Optimizing a nanobody against a DUF952 domain-containing protein

The target is a DUF952 domain-containing protein from the Terrabacteria group.

Target sequence: MKILHICAKDDWQQATARGEYLADSLENEGFIHCSRSEQVEKVANSFYVGLPGLVLLHIDADRLTAEVKWEAADGDEFPHIYGPINLDAVVEIEEFEPGEDGLFKYPS

Starting nanobody, numbered sequentially along the chain: QVQLQESGGGLVQAGGSLRLSCAVSGITSSSYVMYWYRQAPGKQRELVAIIFRNGIITYADSAKGRFTISRDNTKNTVYLQMDNLKPEDTAVYYCNAIYDSDDYWGQGTQVTVSS

Structure prediction before any mutation:
């Protein structure tokens, strides 16, 4: 099952040097925020408007060493990863840039 | 019927080089992400390198600066060039591909680095 995570390209590069991916939310909230493909555009436009240099990490949940929980938020369910992301759980990396209006589009 | 077949392993002196190949059949080139793993006796399998469908590459820390992963689309083959080999690189090396959410493994090829 594939889930998506929005992060800065520089954060992914640091993860490769570290050997695993850590997001600030892991320390601050206890998990890493992820999305289904259908949820990504809304999340990006709610929290990342106008920010360049992002990527989408495509994660195979079956390859994760950390636990994934589907938890309710805003009338929907979102996947949360309770631990670091092992590098080999990532199966695709996609550049993710806003348009000239600062808004993201992600056709599903 | 997707098949992965490693080749290029063998015995090499420390400081030497080997190029491993993972020949892929049954799927088109660039339709899969490829991982190289290795497993030494008594150790857990560890990631060595990744080449994603779009050509982005990730190396594990043990491989940086010495190993190079690459893809030849005309031969549908992924390579692991290993330079400046050390005895601790001795392991069975496996290629692993993800295509259409399915997981495919090669049989492994032995690399032995003598001092």

Every structure and every binding outcome on this page is computed, and none has been measured.

Round 1 tests N54L in CDR2 of the binder. Against the parent, here the starting design, N54L is predicted to be far worse, so the parent stays. In the parent, N54 makes a side-chain H-bond to the backbone of target I93, on a strand. With leucine, the model no longer settles on a placement it trusts, so there are no new contacts to read. A likely reason is that leucine is nonpolar and cannot replace that H-bond.

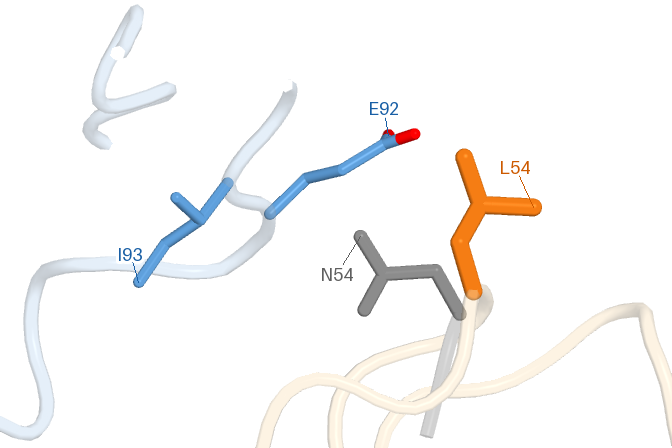
Close-up of N54L with target residues E92 and I93; the old side chain is gray, the new one orange and the target blue. Dashes in these pictures mark polar contacts in a single prediction; some don't hold up in repeat predictions, and the text doesn't count them.

Round 2 tests Y35N in CDR1. The variant is predicted to bind the target much more loosely, and the parent is kept. Y35 starts out packed against target R63 and D88, both on helices, and its side chain H-bonds to the backbone of V90 in a loop. The asparagine variant gives no reliable placement. Asparagine is polar too, but it is much smaller and has no ring, so the lost aromatic surface probably matters.

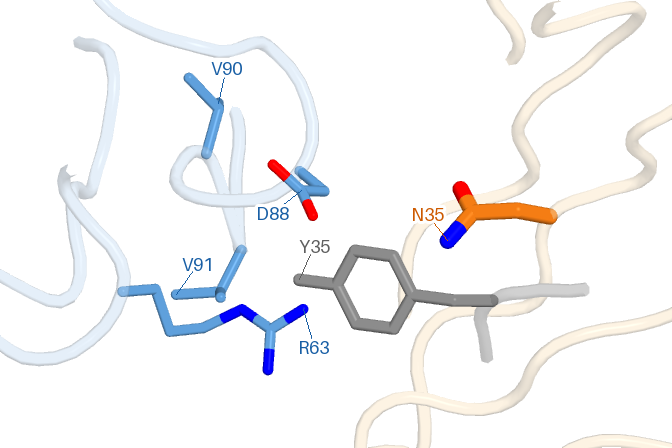
Close-up of Y35N with target residues R63, D88, V90 and V91.

Round 3 tests N96E in CDR3. Carrying N96E, the complex is predicted to be more stable than the parent, and E96 goes into the new parent. N96 has an H-bond to target R63, and E96 has a salt bridge with the same residue. The binder's D103 loses its own salt bridge with R63 in this model, so one acidic partner takes over from another. The gain plausibly comes from placing a negative charge at position 96, facing a positive one.

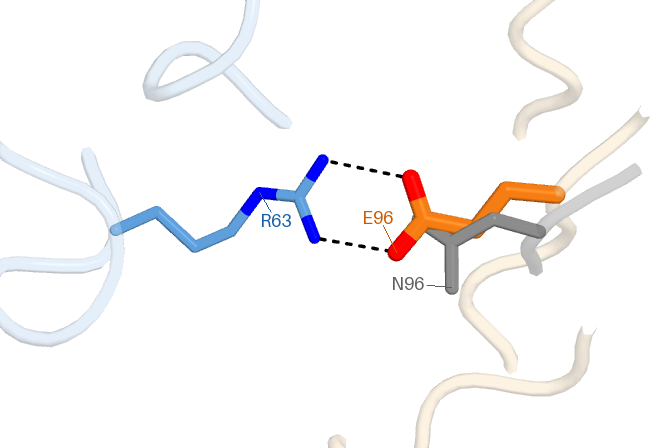
Close-up of N96E with target residue R63.

Round 4 tests T58I in CDR2. The T58I variant is predicted to be a far worse binder than the parent, which therefore stays. In this parent, T58 packs against target W12 and T16 on a helix and H-bonds to W12. The isoleucine variant has no trustworthy placement. Isoleucine is bulkier and cannot H-bond through its side chain, and either change could be the cause.

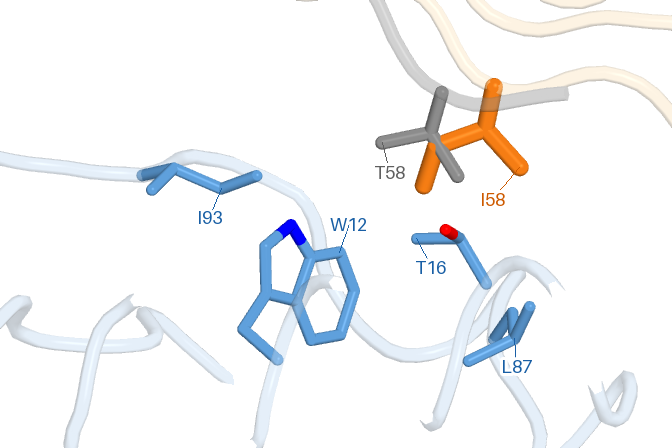
Close-up of T58I with target residues W12, T16, L87 and I93.

Round 5 combines three mutations: Y35F in CDR1, F52Y in CDR2 and Y99H in CDR3. The deal with this triple variant is that it is predicted to bind the target better, so all three mutations are carried forward. F35 still packs on target D88 but loses the H-bond that Y35 made to the backbone of V90. Y52 keeps the packing F52 had on V90, V91, E92 and I93, and adds an H-bond to that same V90 backbone. Position 99 has no lasting target contact before or after, and T58 loses its H-bond to W12. In effect, the V90 H-bond moves from position 35 to position 52. That may help, but the round cannot say which mutation deserves the credit.

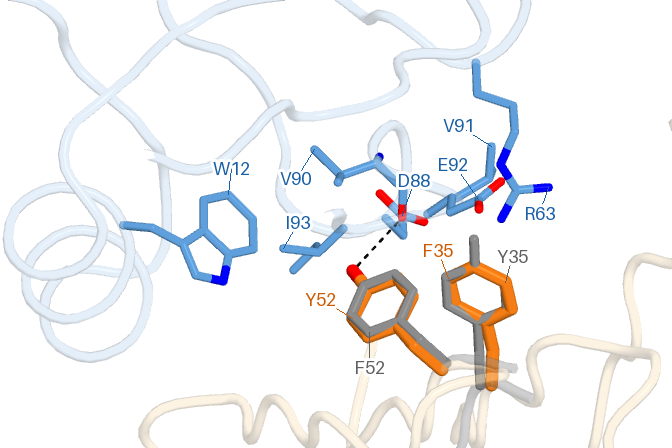
Close-up of F52Y and Y35F with target residues W12, R63, D88, V90, V91, E92 and I93.

Round 6 tests F35V in CDR1. Against the parent, F35V is predicted to be worse, and F35 stays. The phenylalanine packs on target D88, while the valine keeps no lasting contact with the target. Two other binder residues partly make up for it: I50 now packs on D88, and D103 regains a salt bridge with R63. These gains do not rescue the prediction, which suggests that valine is simply too small to fill the space of the aromatic ring.

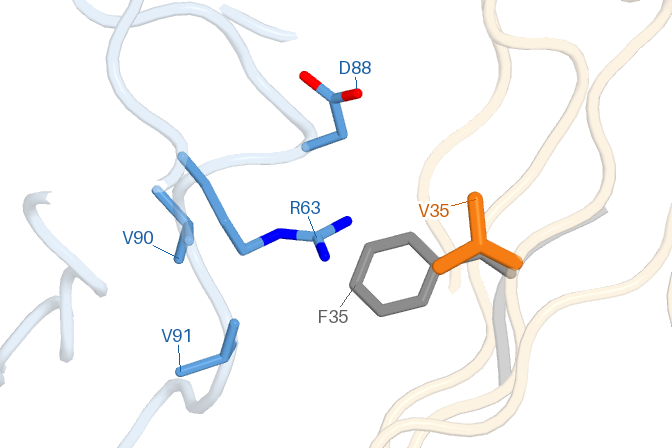
Close-up of F35V with target residues R63, D88, V90 and V91.

Round 7 tests I98Y in CDR3. The variant is predicted to bind the target more tightly, and Y98 joins the parent. I98 packs only on target R63. Y98 packs on K2, D60, R63 and V91, and H-bonds to D60. Elsewhere in the binder, D103 gains a salt bridge with R63, while L47 stops packing on D88. Tyrosine offers both a broad ring and a polar hydroxyl, which probably suits a patch where charged residues sit beside a valine.

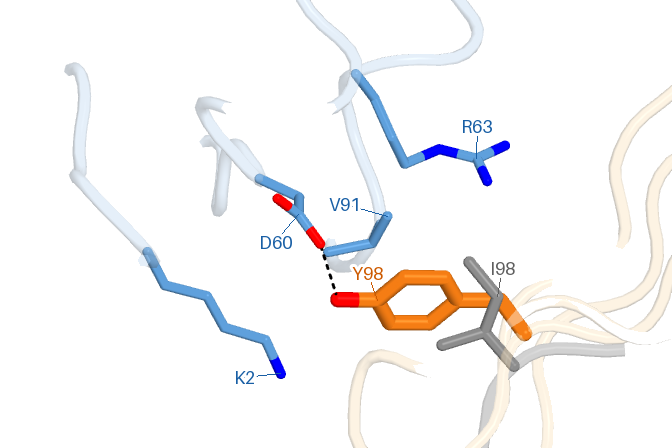
Close-up of I98Y with target residues K2, D60, R63 and V91.

Round 8 tests F35W in CDR1. Carrying F35W, the complex is predicted to be much less stable than the parent, so F35 is retained. In the current parent, F35 packs on target R63 and D88. W35 keeps both contacts and adds V91, so the contacts do not explain the drop. Tryptophan is larger than phenylalanine, and a poor fit in a limited space is one possibility.

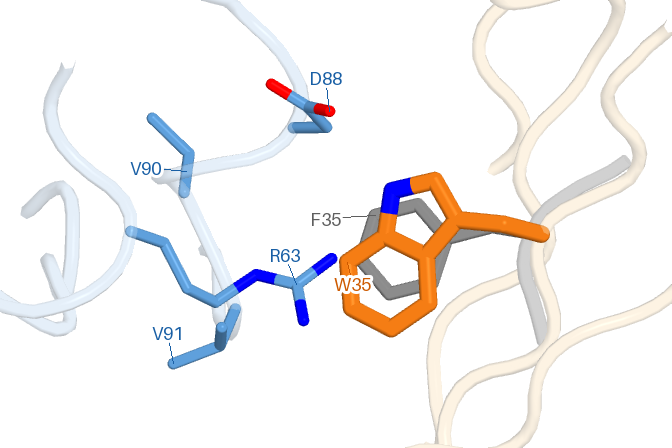
Close-up of F35W with target residues R63, D88, V90 and V91.

Round 9 combines Y52N in CDR2 with E96K and S101A in CDR3. The triple variant is predicted to be a far worse binder than the parent, which is unchanged. The model also docks the binder differently. N52 leaves V90, V91, E92 and I93 and instead meets target F47, Y48 and V49, with H-bonds to the backbone of Y48 and V49. K96 has no lasting contact where E96 had its salt bridge with R63, and A101 loses the slight contact S101 had with K2 and D60. Lysine and R63 are both positive, so E96K probably hurts, but the three effects cannot be separated.

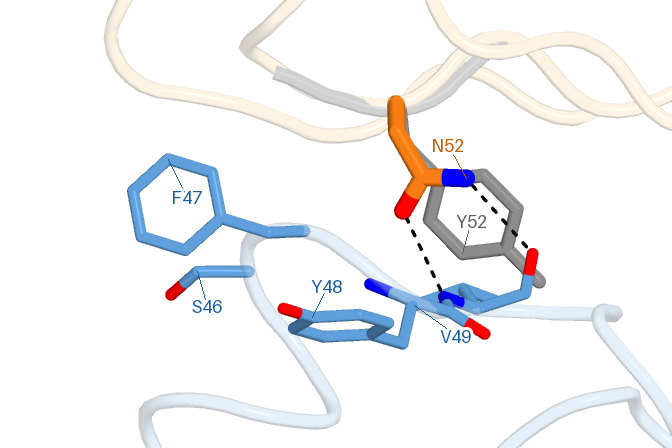
Close-up of Y52N, with the old binder laid onto the new pose and target residues S46, F47, Y48 and V49.

Round 10 combines V33I and F35Y in CDR1 with R53S in CDR2. The deal here is that the variant is predicted to bind the target far worse, and the parent stands. I33 packs more fully on target V91 than V33 does, and Y35 packs on R63 and D88 just as F35 does. The clear loss is at position 53, where R53 has a salt bridge with E92 and S53 has no lasting contact. Losing that charge pair is the likeliest reason, though the mutations were not tested apart.

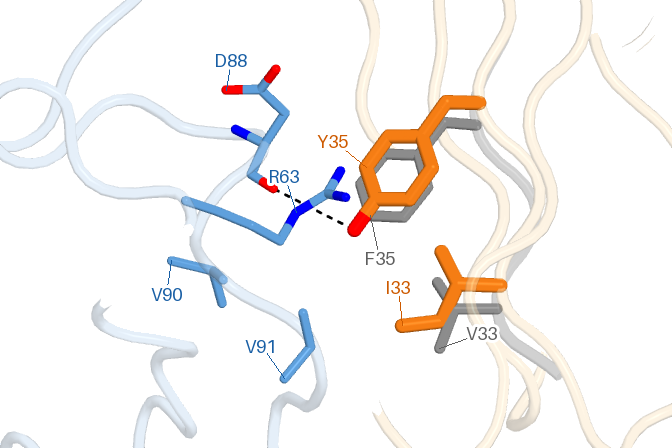
Close-up of F35Y and V33I with target residues R63, D88, V90 and V91.

Round 11 combines Y52R and Y59H in CDR2 with Y98H in CDR3. Against the parent, this variant is predicted to be far worse, so nothing is carried forward. The binder again docks in another way. R52 packs on target F47, Y48, V49 and L51 and H-bonds to the backbone of V49, while H98 packs on L103 and gives up everything Y98 held. H59 loses a marginal contact with T16. Two well-connected tyrosines disappear at once, which may be why the original placement is abandoned, but neither can be singled out.

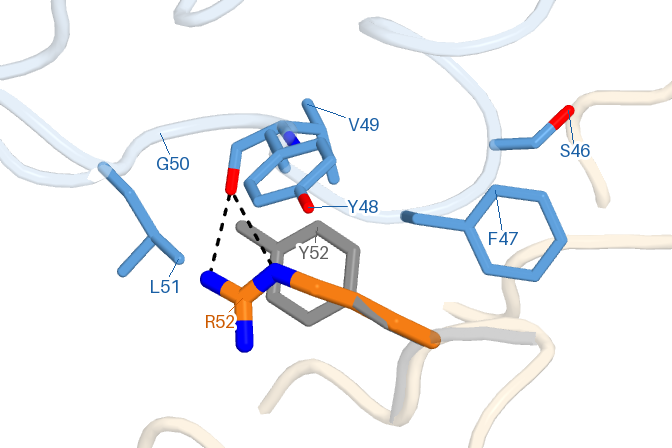
Close-up of Y52R, with the old binder laid onto the new pose and target residues S46, F47, Y48, V49, G50 and L51.

Round 12 combines F35Y in CDR1 with Y52F and T58D in CDR2. The variant is predicted to bind the target more loosely, and the parent is kept. The V90 backbone H-bond moves back from position 52 to Y35, while F52 keeps the packing of Y52. D58 packs on target W12 and T16 and H-bonds to W12, where T58 packs on T16 alone. Meanwhile, target R63 loses its H-bond with the binder's Y37 and its salt bridge with D103. The weaker hold on R63 may explain the result, but no single mutation can be blamed.

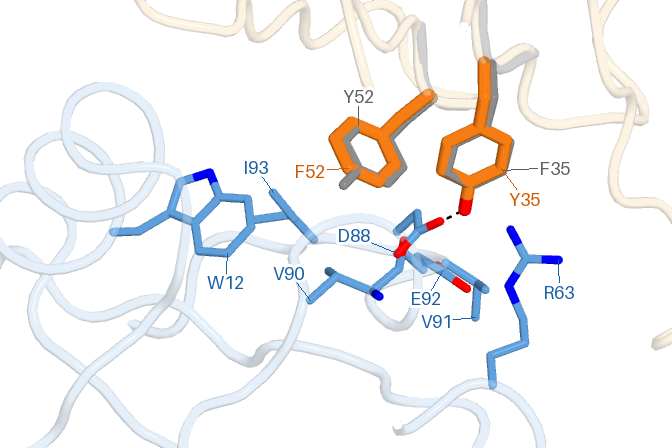
Close-up of Y52F and F35Y with target residues W12, R63, D88, V90, V91, E92 and I93.

Round 13 tests Y59I in CDR2. Carrying Y59I, the complex is predicted to be about as stable as the parent, so Y59 stays by default. Both side chains only graze target T16. With so little contact to lose, the identity of this residue probably matters little.

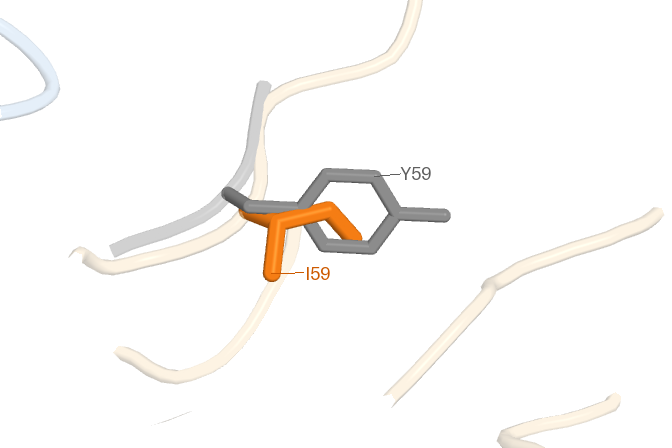
Close-up of Y59I; no target residue is close enough to be drawn.

Round 14 tests T58S in CDR2. The T58S variant is predicted to be a worse binder than the parent, and T58 remains. Both residues pack on target T16, so the contacts do not account for the difference. Serine lacks threonine's methyl group, and that small loss of bulk may be enough.

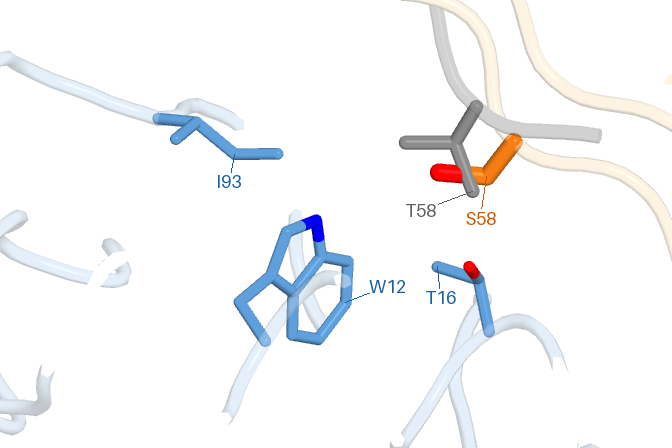
Close-up of T58S with target residues W12, T16 and I93.

Round 15 combines F35Y in CDR1 with Y52N and T58K in CDR2. The deal with this triple variant is that it is predicted to bind the target far worse, and the parent is unchanged. The model finds no placement it trusts, so none of the parent's contacts at these positions can be traced: F35 with R63 and D88, Y52 with the strand and V90, T58 with T16. Replacing Y52 with a small, ringless asparagine is a plausible contributor, but the round does not isolate it.

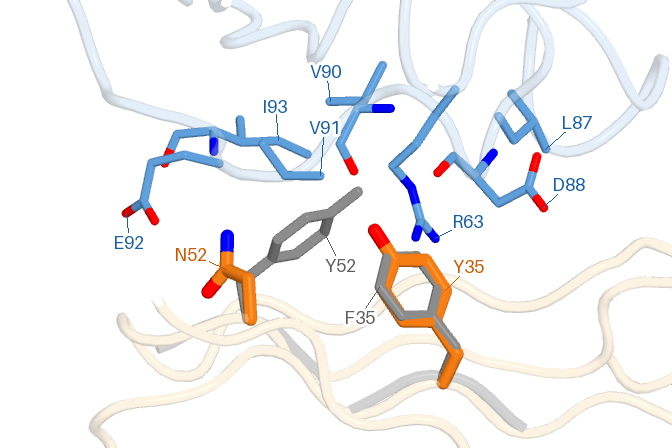
Close-up of Y52N and F35Y, with the variant laid onto the earlier design's pose and target residues R63, L87, D88, V90, V91, E92 and I93.

Round 16 tests Y98V in CDR3. Against the parent, Y98V is predicted to be far worse, so Y98 stays. V98 packs only on target V91, losing K2, D60 and R63 along with the H-bond to D60. The binder's Y37 also loses its H-bond to R63, and F35 shifts its packing from R63 to V91. Valine has neither the ring nor the hydroxyl of tyrosine, which fits the loss.

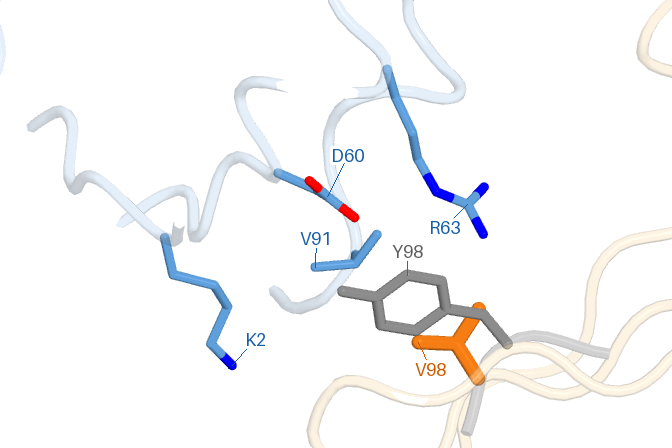
Close-up of Y98V with target residues K2, D60, R63 and V91.

Round 17 tests T58K in CDR2. The variant is predicted to bind the target much more loosely, and T58 stays. K58 packs on target W12 and T16, one residue more than T58 reaches, so contacts alone do not explain the result. Lysine is longer and charged, and it gains no charged partner here, which may make it a poor fit.

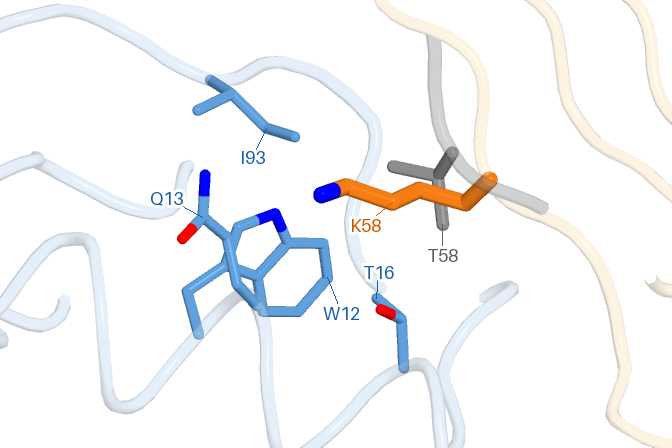
Close-up of T58K with target residues W12, Q13, T16 and I93.

The best design overall is the parent set in round 7. It carries Y35F, F52Y, N96E, I98Y and Y99H, and is predicted to bind far better than the starting nanobody.

Best design sequence: QVQLQESGGGLVQAGGSLRLSCAVSGITSSSYVMFWYRQAPGKQRELVAIIYRNGIITYADSAKGRFTISRDNTKNTVYLQMDNLKPEDTAVYYCEAYHDSDDYWGQGTQVTVSS

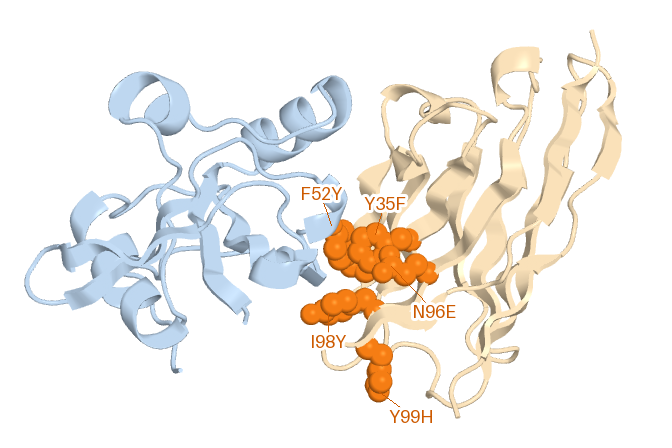
The whole final complex, with the target pale blue, the binder pale orange and the side chains that differ from the start shown as orange spheres.

What this target wants, as far as the predictions go, is a binder that answers its charges and covers the strand at V91 to I93. Around target R63, they favor acidic side chains: E96 helps on its own, and D103 adds a second salt bridge in the final model. Position 98 favors tyrosine, which reaches K2, D60, R63 and V91. Isoleucine and valine do less well there, and histidine fails only as part of a combination.

Position 35 favors a mid-sized aromatic. Valine and tryptophan both lose to phenylalanine in single tests, while tyrosine against phenylalanine was only ever tested alongside other mutations. Position 52 seems to favor an aromatic that covers V90 to I93, with tyrosine adding an H-bond to the V90 backbone, but it was never changed alone. N54 is worth keeping for its H-bond to the I93 backbone, and R53 probably is too, for its salt bridge with E92.

Position 58 favors threonine: serine, isoleucine and lysine all do worse alone, so both trimming and enlarging it look risky. Position 59 appears tolerant, at least of isoleucine. The main things to avoid are a positive charge facing R63, small or nonaromatic replacements at 35 and 98, and the assumption that more contacts mean better binding, since F35W and T58K each gain a contact and are still predicted to be far worse.